# Designing a minibinder against ribonuclease VapC

The target is ribonuclease VapC from Candidatus Gottesmanbacteria.

Target sequence: MAKLLDANTVIRYLTADDEKKAKRVEKFLRQTTEKLILTDVTVAEVVWVLESHYEVPKSDIVAKLQLFLTLETVHAAKPLLSDALTFYWSYNIDYIDAYIAAYAIHHDVDTIVSYDHDLDKIPSISREEP

Starting binder sequence: NEEAERESSRAVAKAYLAALKYLADQGVTLTPEYYEFYAERAEKYGKDHPELRERLRRVLEELRRQQ

Structure prediction before any mutation:
Amino acid sequence: MAKLLDANTVIRYLTADDEKKAKRVEKFLRQTTEKLILTDVTVAEVVWVLESHYEVPKSDIVAKLQLFLTLETVHAAKPLLSDALTFYWSYNIDYIDAYIAAYAIHHDVDTIVSYDHDLDKIPSISREEP
Amino acid sequence: NEEAERESSRAVAKAYLAALKYLADQGVTLTPEYYEFYAERAEKYGKDHPELRERLRRVLEELRRQQ
Repeated sequence: MAKLLDANTVIRYLTADDEKKAKRVEKFLRQTTEKLILTDVTVAEVVWVLESHYEVPKSDIVAKLQLFLTLETVHAAKPLLSDALTFYWSYNIDYIDAYIAAYAIHHDVDTIVSYDHDLDKIPSISREEP
Repeated sequence: NEEAERESSRAVAKAYLAALKYLADQGVTLTPEYYEFYAERAEKYGKDHPELRERLRRVLEELRRQQ
């Protein structure tokens, strides 16, 4: 059977800010044999909350999520998300821009229509204004 | 633009190296599919940076799941 992971569950696990809930999530992740779906949107929410609310440095956000993606029971677009997380840190850009760039690369699309000049930092894609 | 691409690939390779070192420190072993993804990234972003590429390869071997 498959279940979805919401952002709050992932955040409890990654931050351990509520020790009781964090231990419950850890036990659940360790013991489950079920497919746990982590959507692209949920990852974006996790990144935003960790950066904006918890003020976690980009490098730590990336390290924690790259580790989380190694869990075999977690099912996600892991290559795409790993690239997005890496671009987010290495280019020092907003996660959404990094995700859009990773998405373009993984789908062999070389041009992004956007007013966001931060995308110019990514040499493997082109930015075009309408 | 080739110079910008070379500098950009160095930054990405360093970020991947840092991520892989963290995984190794946590005792992670990668599934074969995920290992191949990281191996491909090591080659792609390390191709113009042979010392970084070698460091990436070494850490990846620590993460390799044995048969």

Every structure and every effect on binding described here comes from computation, not from experiment.

## The binder's helical faces

When introduced into the starting binder, histidine in place of Phe37 greatly impairs predicted binding. Phe37, on the binder's second helix, packs against target Pro79 and Ser82. The candidate cannot be placed reliably on the target, but a smaller, more polar ring plausibly covers proline less well. The starting binder remains the template, the design on which the next candidate is built.

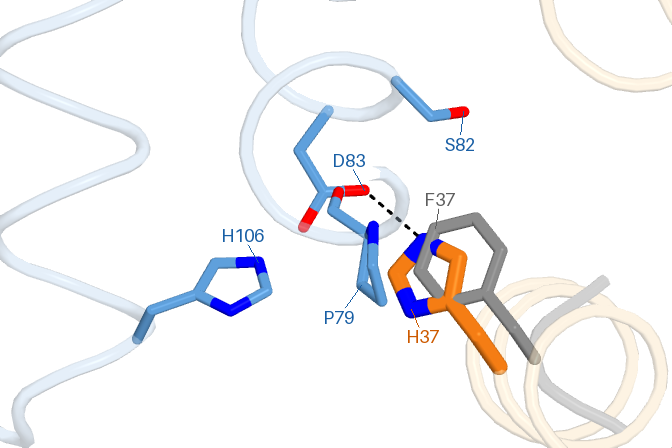
Histidine (new, orange) in place of binder Phe37 (old, gray), with target Pro79, Ser82, Asp83 and His106 (blue). Dashes in these pictures mark polar contacts in a single prediction; the description keeps to bonds found in a majority of the models.

Following the substitution of isoleucine for Ala19, the binder is predicted to bind much more strongly. Ala19, on the first helix, only grazes target Gln66, whereas isoleucine packs against target Val62, Gln66 and Thr86. The branched hydrocarbon probably fills space that a methyl group leaves empty. This candidate becomes the template.

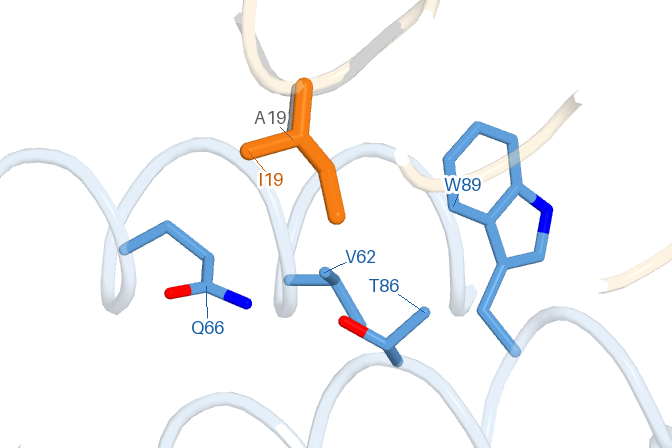
Isoleucine in place of binder Ala19, with target Val62, Gln66, Thr86 and Trp89.

The sequence containing tryptophan in place of Ala11, lysine in place of Ala15, valine in place of Tyr16 and glutamate in place of Val28 is expected to bind far more loosely. In the template, Ala11 brushes target Ser90, Ala15 rests on target Trp89, and the loop residue Val28 on target Thr70. Tyr16 packs against target Thr86 and hydrogen-bonds to target Asp83, a bond valine cannot make. With no dependable model and several simultaneous changes, the cause is unresolved, and the template stands.

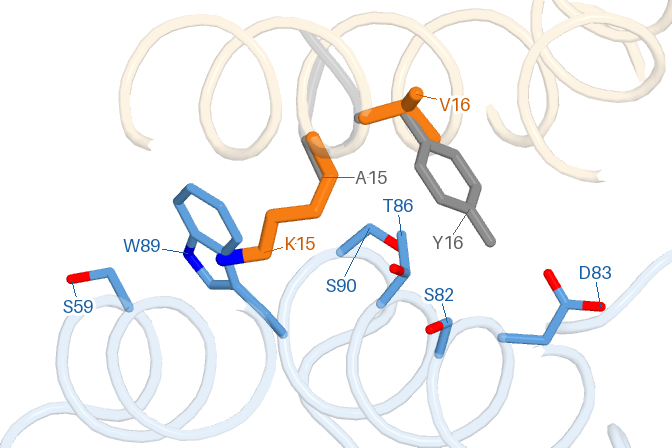
Valine and lysine in place of binder Tyr16 and Ala15, overlaid on the earlier pose near target Asp83, Thr86 and Trp89.

Introducing aspartate in place of Glu5 impairs predicted binding. Near the start of the first helix, Glu5 lies against target Pro123, which aspartate scarcely reaches. The charge is the same, so the shorter chain is the likely cause. Binder Leu30 gains packing on target Thr70, but the template is retained.

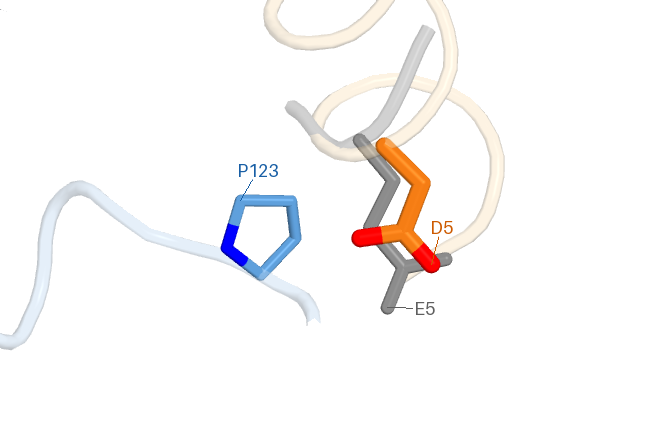
Aspartate in place of binder Glu5, with target Pro123.

## The second helix and the connecting loop

With tryptophan in place of Tyr38, the binder is expected to bind much more weakly. Tyr38, on the second helix, hydrogen-bonds to target Gln66, while tryptophan merely packs against it. The site appears to need a well-placed polar group more than a larger ring. Tyr38 stays.

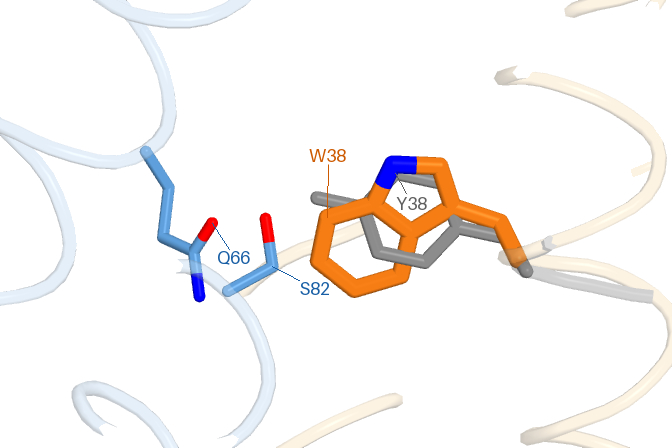
Tryptophan in place of binder Tyr38, with target Gln66 and Ser82.

The sequence containing alanine in place of Val28 binds with essentially unchanged predicted tightness. Either side chain packs from the loop onto target Thr70, suggesting that a methyl group suffices. Binder Leu30 also settles against that threonine, while binder Arg65 loses its salt bridge to target Glu72. The template keeps its valine.

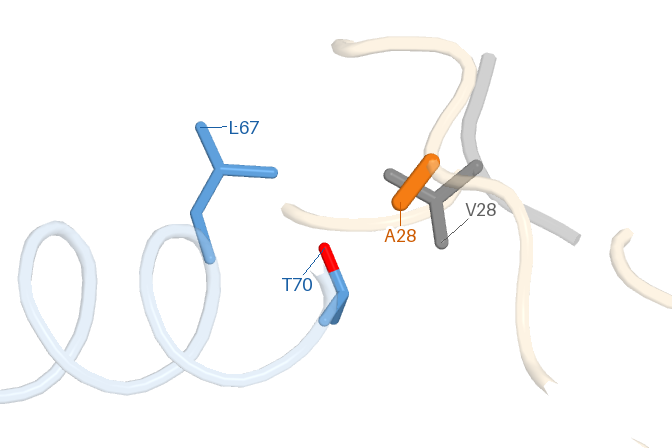
Alanine in place of binder Val28, with target Leu67 and Thr70.

When introduced together, threonine in place of both Ala18 and Ile19, asparagine in place of Gln26 and proline in place of Arg41 severely impair predicted binding. In the template, Ala18 contacts target Trp89, Ile19 packs between target Val62, Gln66 and Thr86, Gln26 lies on target Leu67, and Arg41 forms a salt bridge with target Asp83. The candidate's position is uncertain. Threonine offers less nonpolar surface than isoleucine, and proline removes a charge and may kink the second helix, but these effects cannot be separated. None of the substitutions is kept.

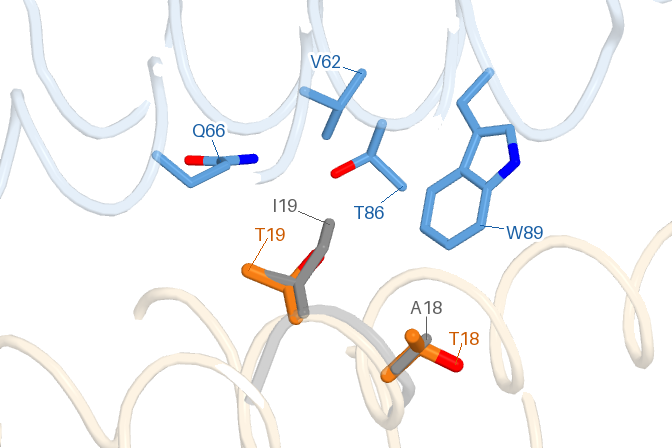
Threonines in place of binder Ile19 and Ala18, with target Val62, Gln66, Thr86 and Trp89.

Following the substitution of tryptophan for Tyr34, the binder is predicted to bind about as strongly as before. Tyr34, on the second helix, packs against target Thr70 and Lys78 and hydrogen-bonds to target Ser82. Tryptophan gives up the bond but extends the packing to target Leu69 and Ser82, which may compensate. Elsewhere, binder Arg41 loses its packing on target Asp83, and binder Arg65 its salt bridge. The template is unchanged.

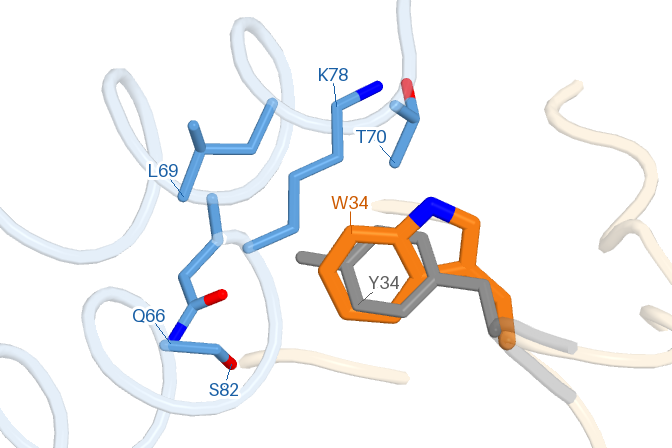
Tryptophan in place of binder Tyr34, with target Leu69, Thr70, Lys78 and Ser82.

The sequence containing lysine in place of Arg41 is expected to bind far more loosely. Lysine preserves the salt bridge to target Asp83, but neither it nor binder Phe37 now packs against that residue. Since Arg41 packing also lapses harmlessly in the previous candidate, that loss alone is an incomplete explanation. Arginine's flat guanidinium group may supply a geometry that lysine's amine cannot, and Arg41 stays.

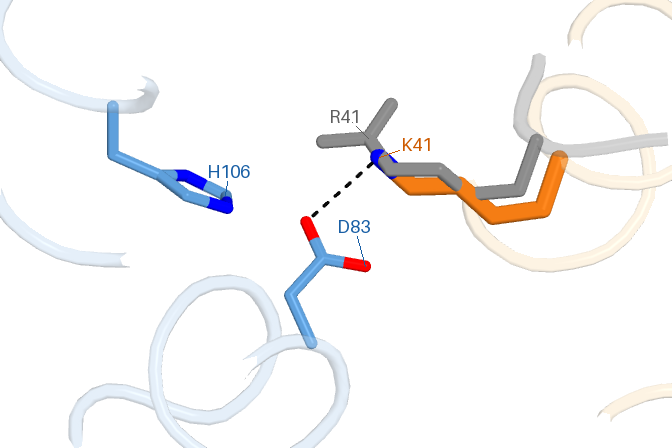
Lysine in place of binder Arg41, with target Asp83 and His106.

## Contacts around target Tyr91, Trp89 and Ser82

Introducing phenylalanine in place of Val12 greatly impairs predicted binding. Val12 projects from the first helix against target Phe87 and Tyr91. No trustworthy complex emerges for the candidate, perhaps because another ring cannot fit where valine does. The template keeps Val12.

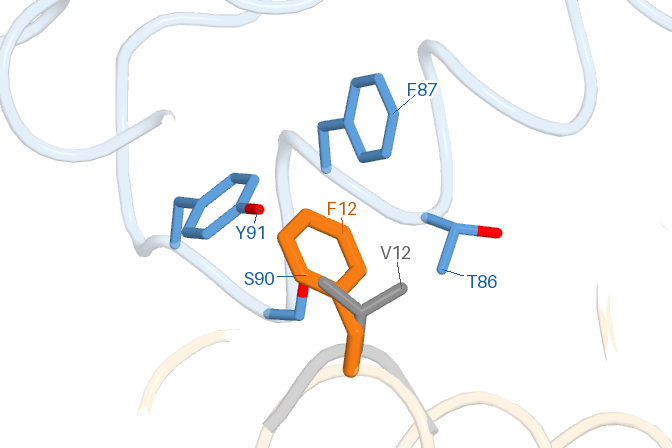
Phenylalanine in place of binder Val12, overlaid on the earlier pose near target Phe87 and Tyr91.

With threonine in place of both Glu5 and Tyr45, glycine in place of Ser8 and lysine in place of Arg41, the binder is predicted to bind much more weakly. In the template, Glu5 and Ser8 contact target Pro123, Ser8 hydrogen-bonds to target Tyr91, and Tyr45 skims target Phe87. The candidate has no reliable placement. Lys41 is already very costly alone, so little can be inferred about its companions, and all are discarded.

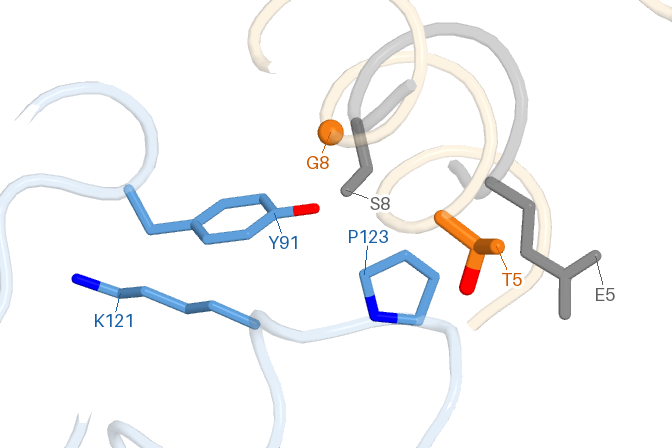
Glycine and threonine in place of binder Ser8 and Glu5, with target Tyr91, Lys121 and Pro123.

The sequence containing phenylalanine in place of Tyr34 binds more loosely in the prediction. The ring packs against target Leu69, Thr70 and Lys78 but lacks the hydroxyl that bonds to target Ser82, and binder Val28 slips off target Thr70. Tyrosine and tryptophan each engage that serine, suggesting that reaching it matters more than the type of contact. Tyr34 stays.

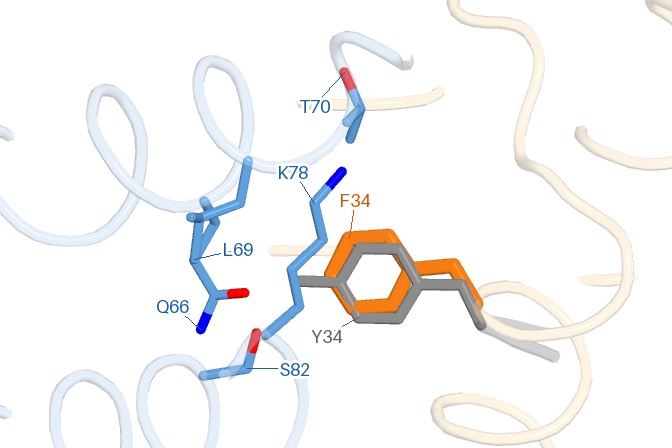
Phenylalanine in place of binder Tyr34, with target Leu69, Thr70, Lys78 and Ser82.

When introduced together, glycine in place of Ala11, aspartate in place of Ala18, arginine in place of Gln26 and glutamine in place of Leu30 sharply impair predicted binding. The original residues brush target Ser90, pack on target Trp89, pack on target Leu67 and graze target Thr70, respectively. Glycine may loosen the first helix, and a carboxylate suits an indole face poorly, but without a dependable model these remain conjectures. The template stands.

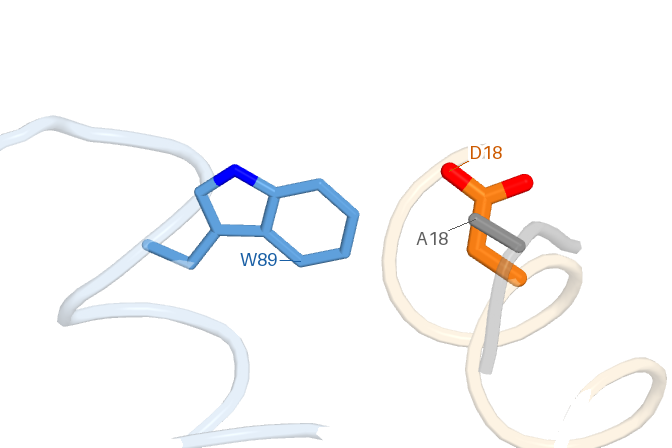
Aspartate in place of binder Ala18, overlaid on the earlier pose beside target Trp89.

Following substitution with methionine in place of Tyr16, lysine in place of both Thr29 and Arg41, and tryptophan in place of Tyr38, the binder is expected to bind much more weakly. Met16 loses the hydrogen bond to target Asp83 and hardly meets target Thr86, while the loop residue Lys29 gains only a glancing contact with target Thr70. As before, Trp38 lacks the bond to target Gln66, and Lys41 retains only its salt bridge. Either could explain the result, leaving methionine's share unknown. Nothing is carried forward.

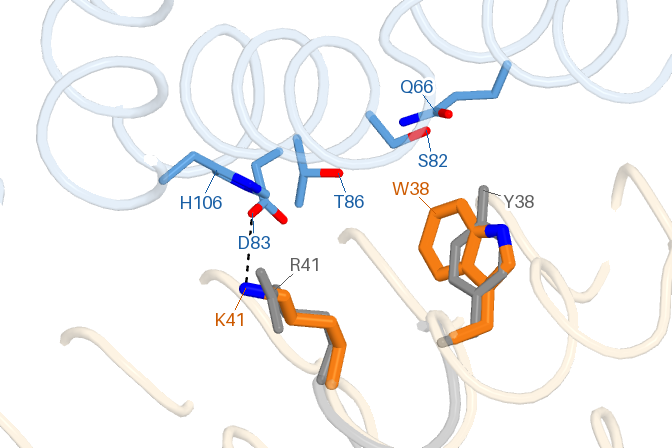
Lysine and tryptophan in place of binder Arg41 and Tyr38, with target Gln66, Ser82 and Asp83.

## The target surface from Pro79 to Ser90

The sequence containing tyrosine in place of Phe37 is predicted to bind more loosely. Phenylalanine in the template spans target Pro79, Ser82 and Asp83, whereas tyrosine packs only on the proline. Binder Tyr34 also loses its bond to target Ser82. The added hydroxyl apparently disturbs a close fit, so Phe37 stays.

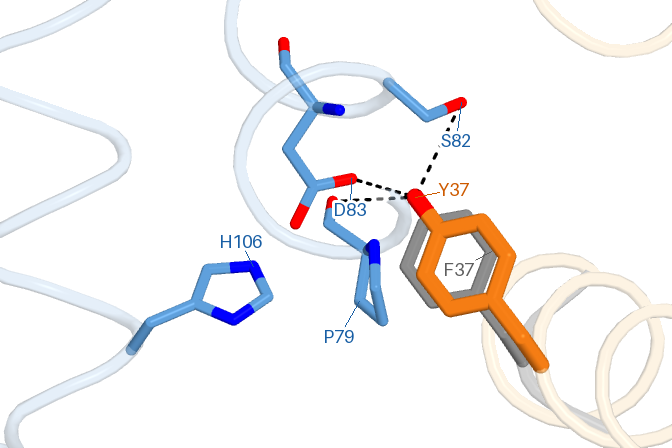
Tyrosine in place of binder Phe37, with target Pro79, Ser82, Asp83 and His106.

Introducing serine in place of Asn1, alanine in place of Ser8 and lysine in place of both Ala11 and Ala15 improves predicted binding. Position 1 makes no lasting contact either way, and position 11 still only brushes target Ser90. Ala8 trades the hydrogen bond to target Tyr91 for packing and still meets target Pro123. Lys15 covers target Trp89 and now target Ser90, as befits a long chain that can lie along an aromatic ring. No single substitution can be credited, although Lys15, also present in an earlier rejected candidate, is evidently tolerated here. This candidate becomes the template.

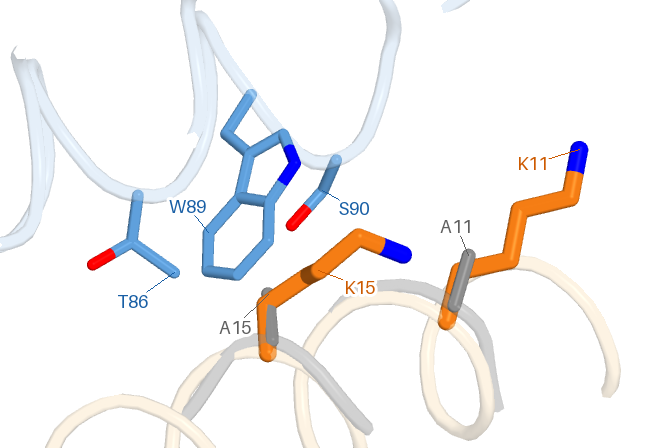
Lysines in place of binder Ala15 and Ala11, with target Thr86, Trp89 and Ser90.

With histidine in place of Phe37 in this new template, the binder is predicted to bind more weakly. This time a complex can be modelled, and histidine, like tyrosine, keeps target Pro79 but loses target Ser82 and Asp83. The hydrogen bond to target Ser82 passes from binder Tyr34 to Tyr38. The site seems to prefer a wholly nonpolar ring, and Phe37 is retained.

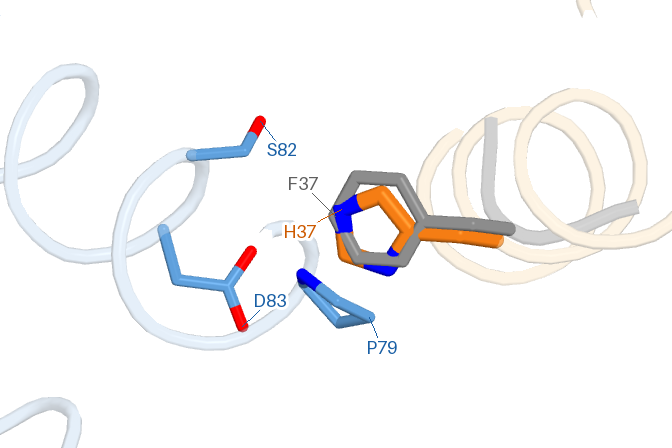
Histidine in place of binder Phe37, with target Pro79, Ser82 and Asp83.

The sequence containing valine in place of Lys15, asparagine in place of both Tyr16 and Arg41, and glutamate in place of Leu23 is expected to bind far more loosely. It alters the template's contacts with target Trp89 and Asp83, the packing of Leu23 on target Leu67 and Thr70, and a hydrogen bond from Arg41 to target His106. Shorter side chains and a charge on a nonpolar patch could all contribute, but the candidate cannot be positioned reliably. The template stands.

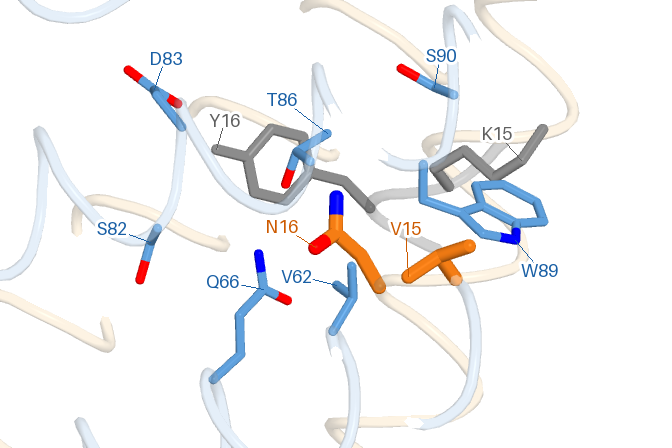
Valine and asparagine in place of binder Lys15 and Tyr16, with target Asp83, Thr86, Trp89 and Ser90.

## The interface as a whole

The best design carries Ser1, Ala8, Lys11, Lys15 and Ile19. Its interface is modelled with confidence, and it is predicted to bind much more strongly than the starting binder.

Final binder sequence: SEEAEREASRKVAKKYLAILKYLADQGVTLTPEYYEFYAERAEKYGKDHPELRERLRRVLEELRRQQ

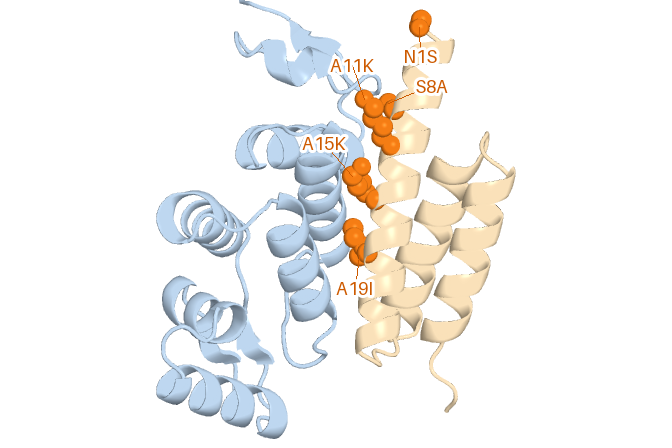
The final complex, with the target pale blue, the binder pale orange and side chains that differ from the start as orange spheres.

On the binder's first helix, the predictions favor isoleucine over alanine at position 19, between target Val62, Gln66 and Thr86. They also favor a compact nonpolar residue at 12, against target Phe87 and Tyr91, and glutamate's reach at 5, toward target Pro123. Ala8 and Lys15 are supported only as part of a group, and Tyr16 and Leu23 make contacts whose value is never tested alone. In the loop, valine or alanine serves at 28.

On the second helix, the predictions favor a ring at 34 that reaches target Ser82, phenylalanine at 37 over target Pro79, tyrosine at 38 to hydrogen-bond with target Gln66, and arginine at 41 against target Asp83. They argue against large rings at 12, polar rings at 37, tryptophan at 38, and the seemingly conservative choices of aspartate at 5, phenylalanine at 34 and lysine at 41.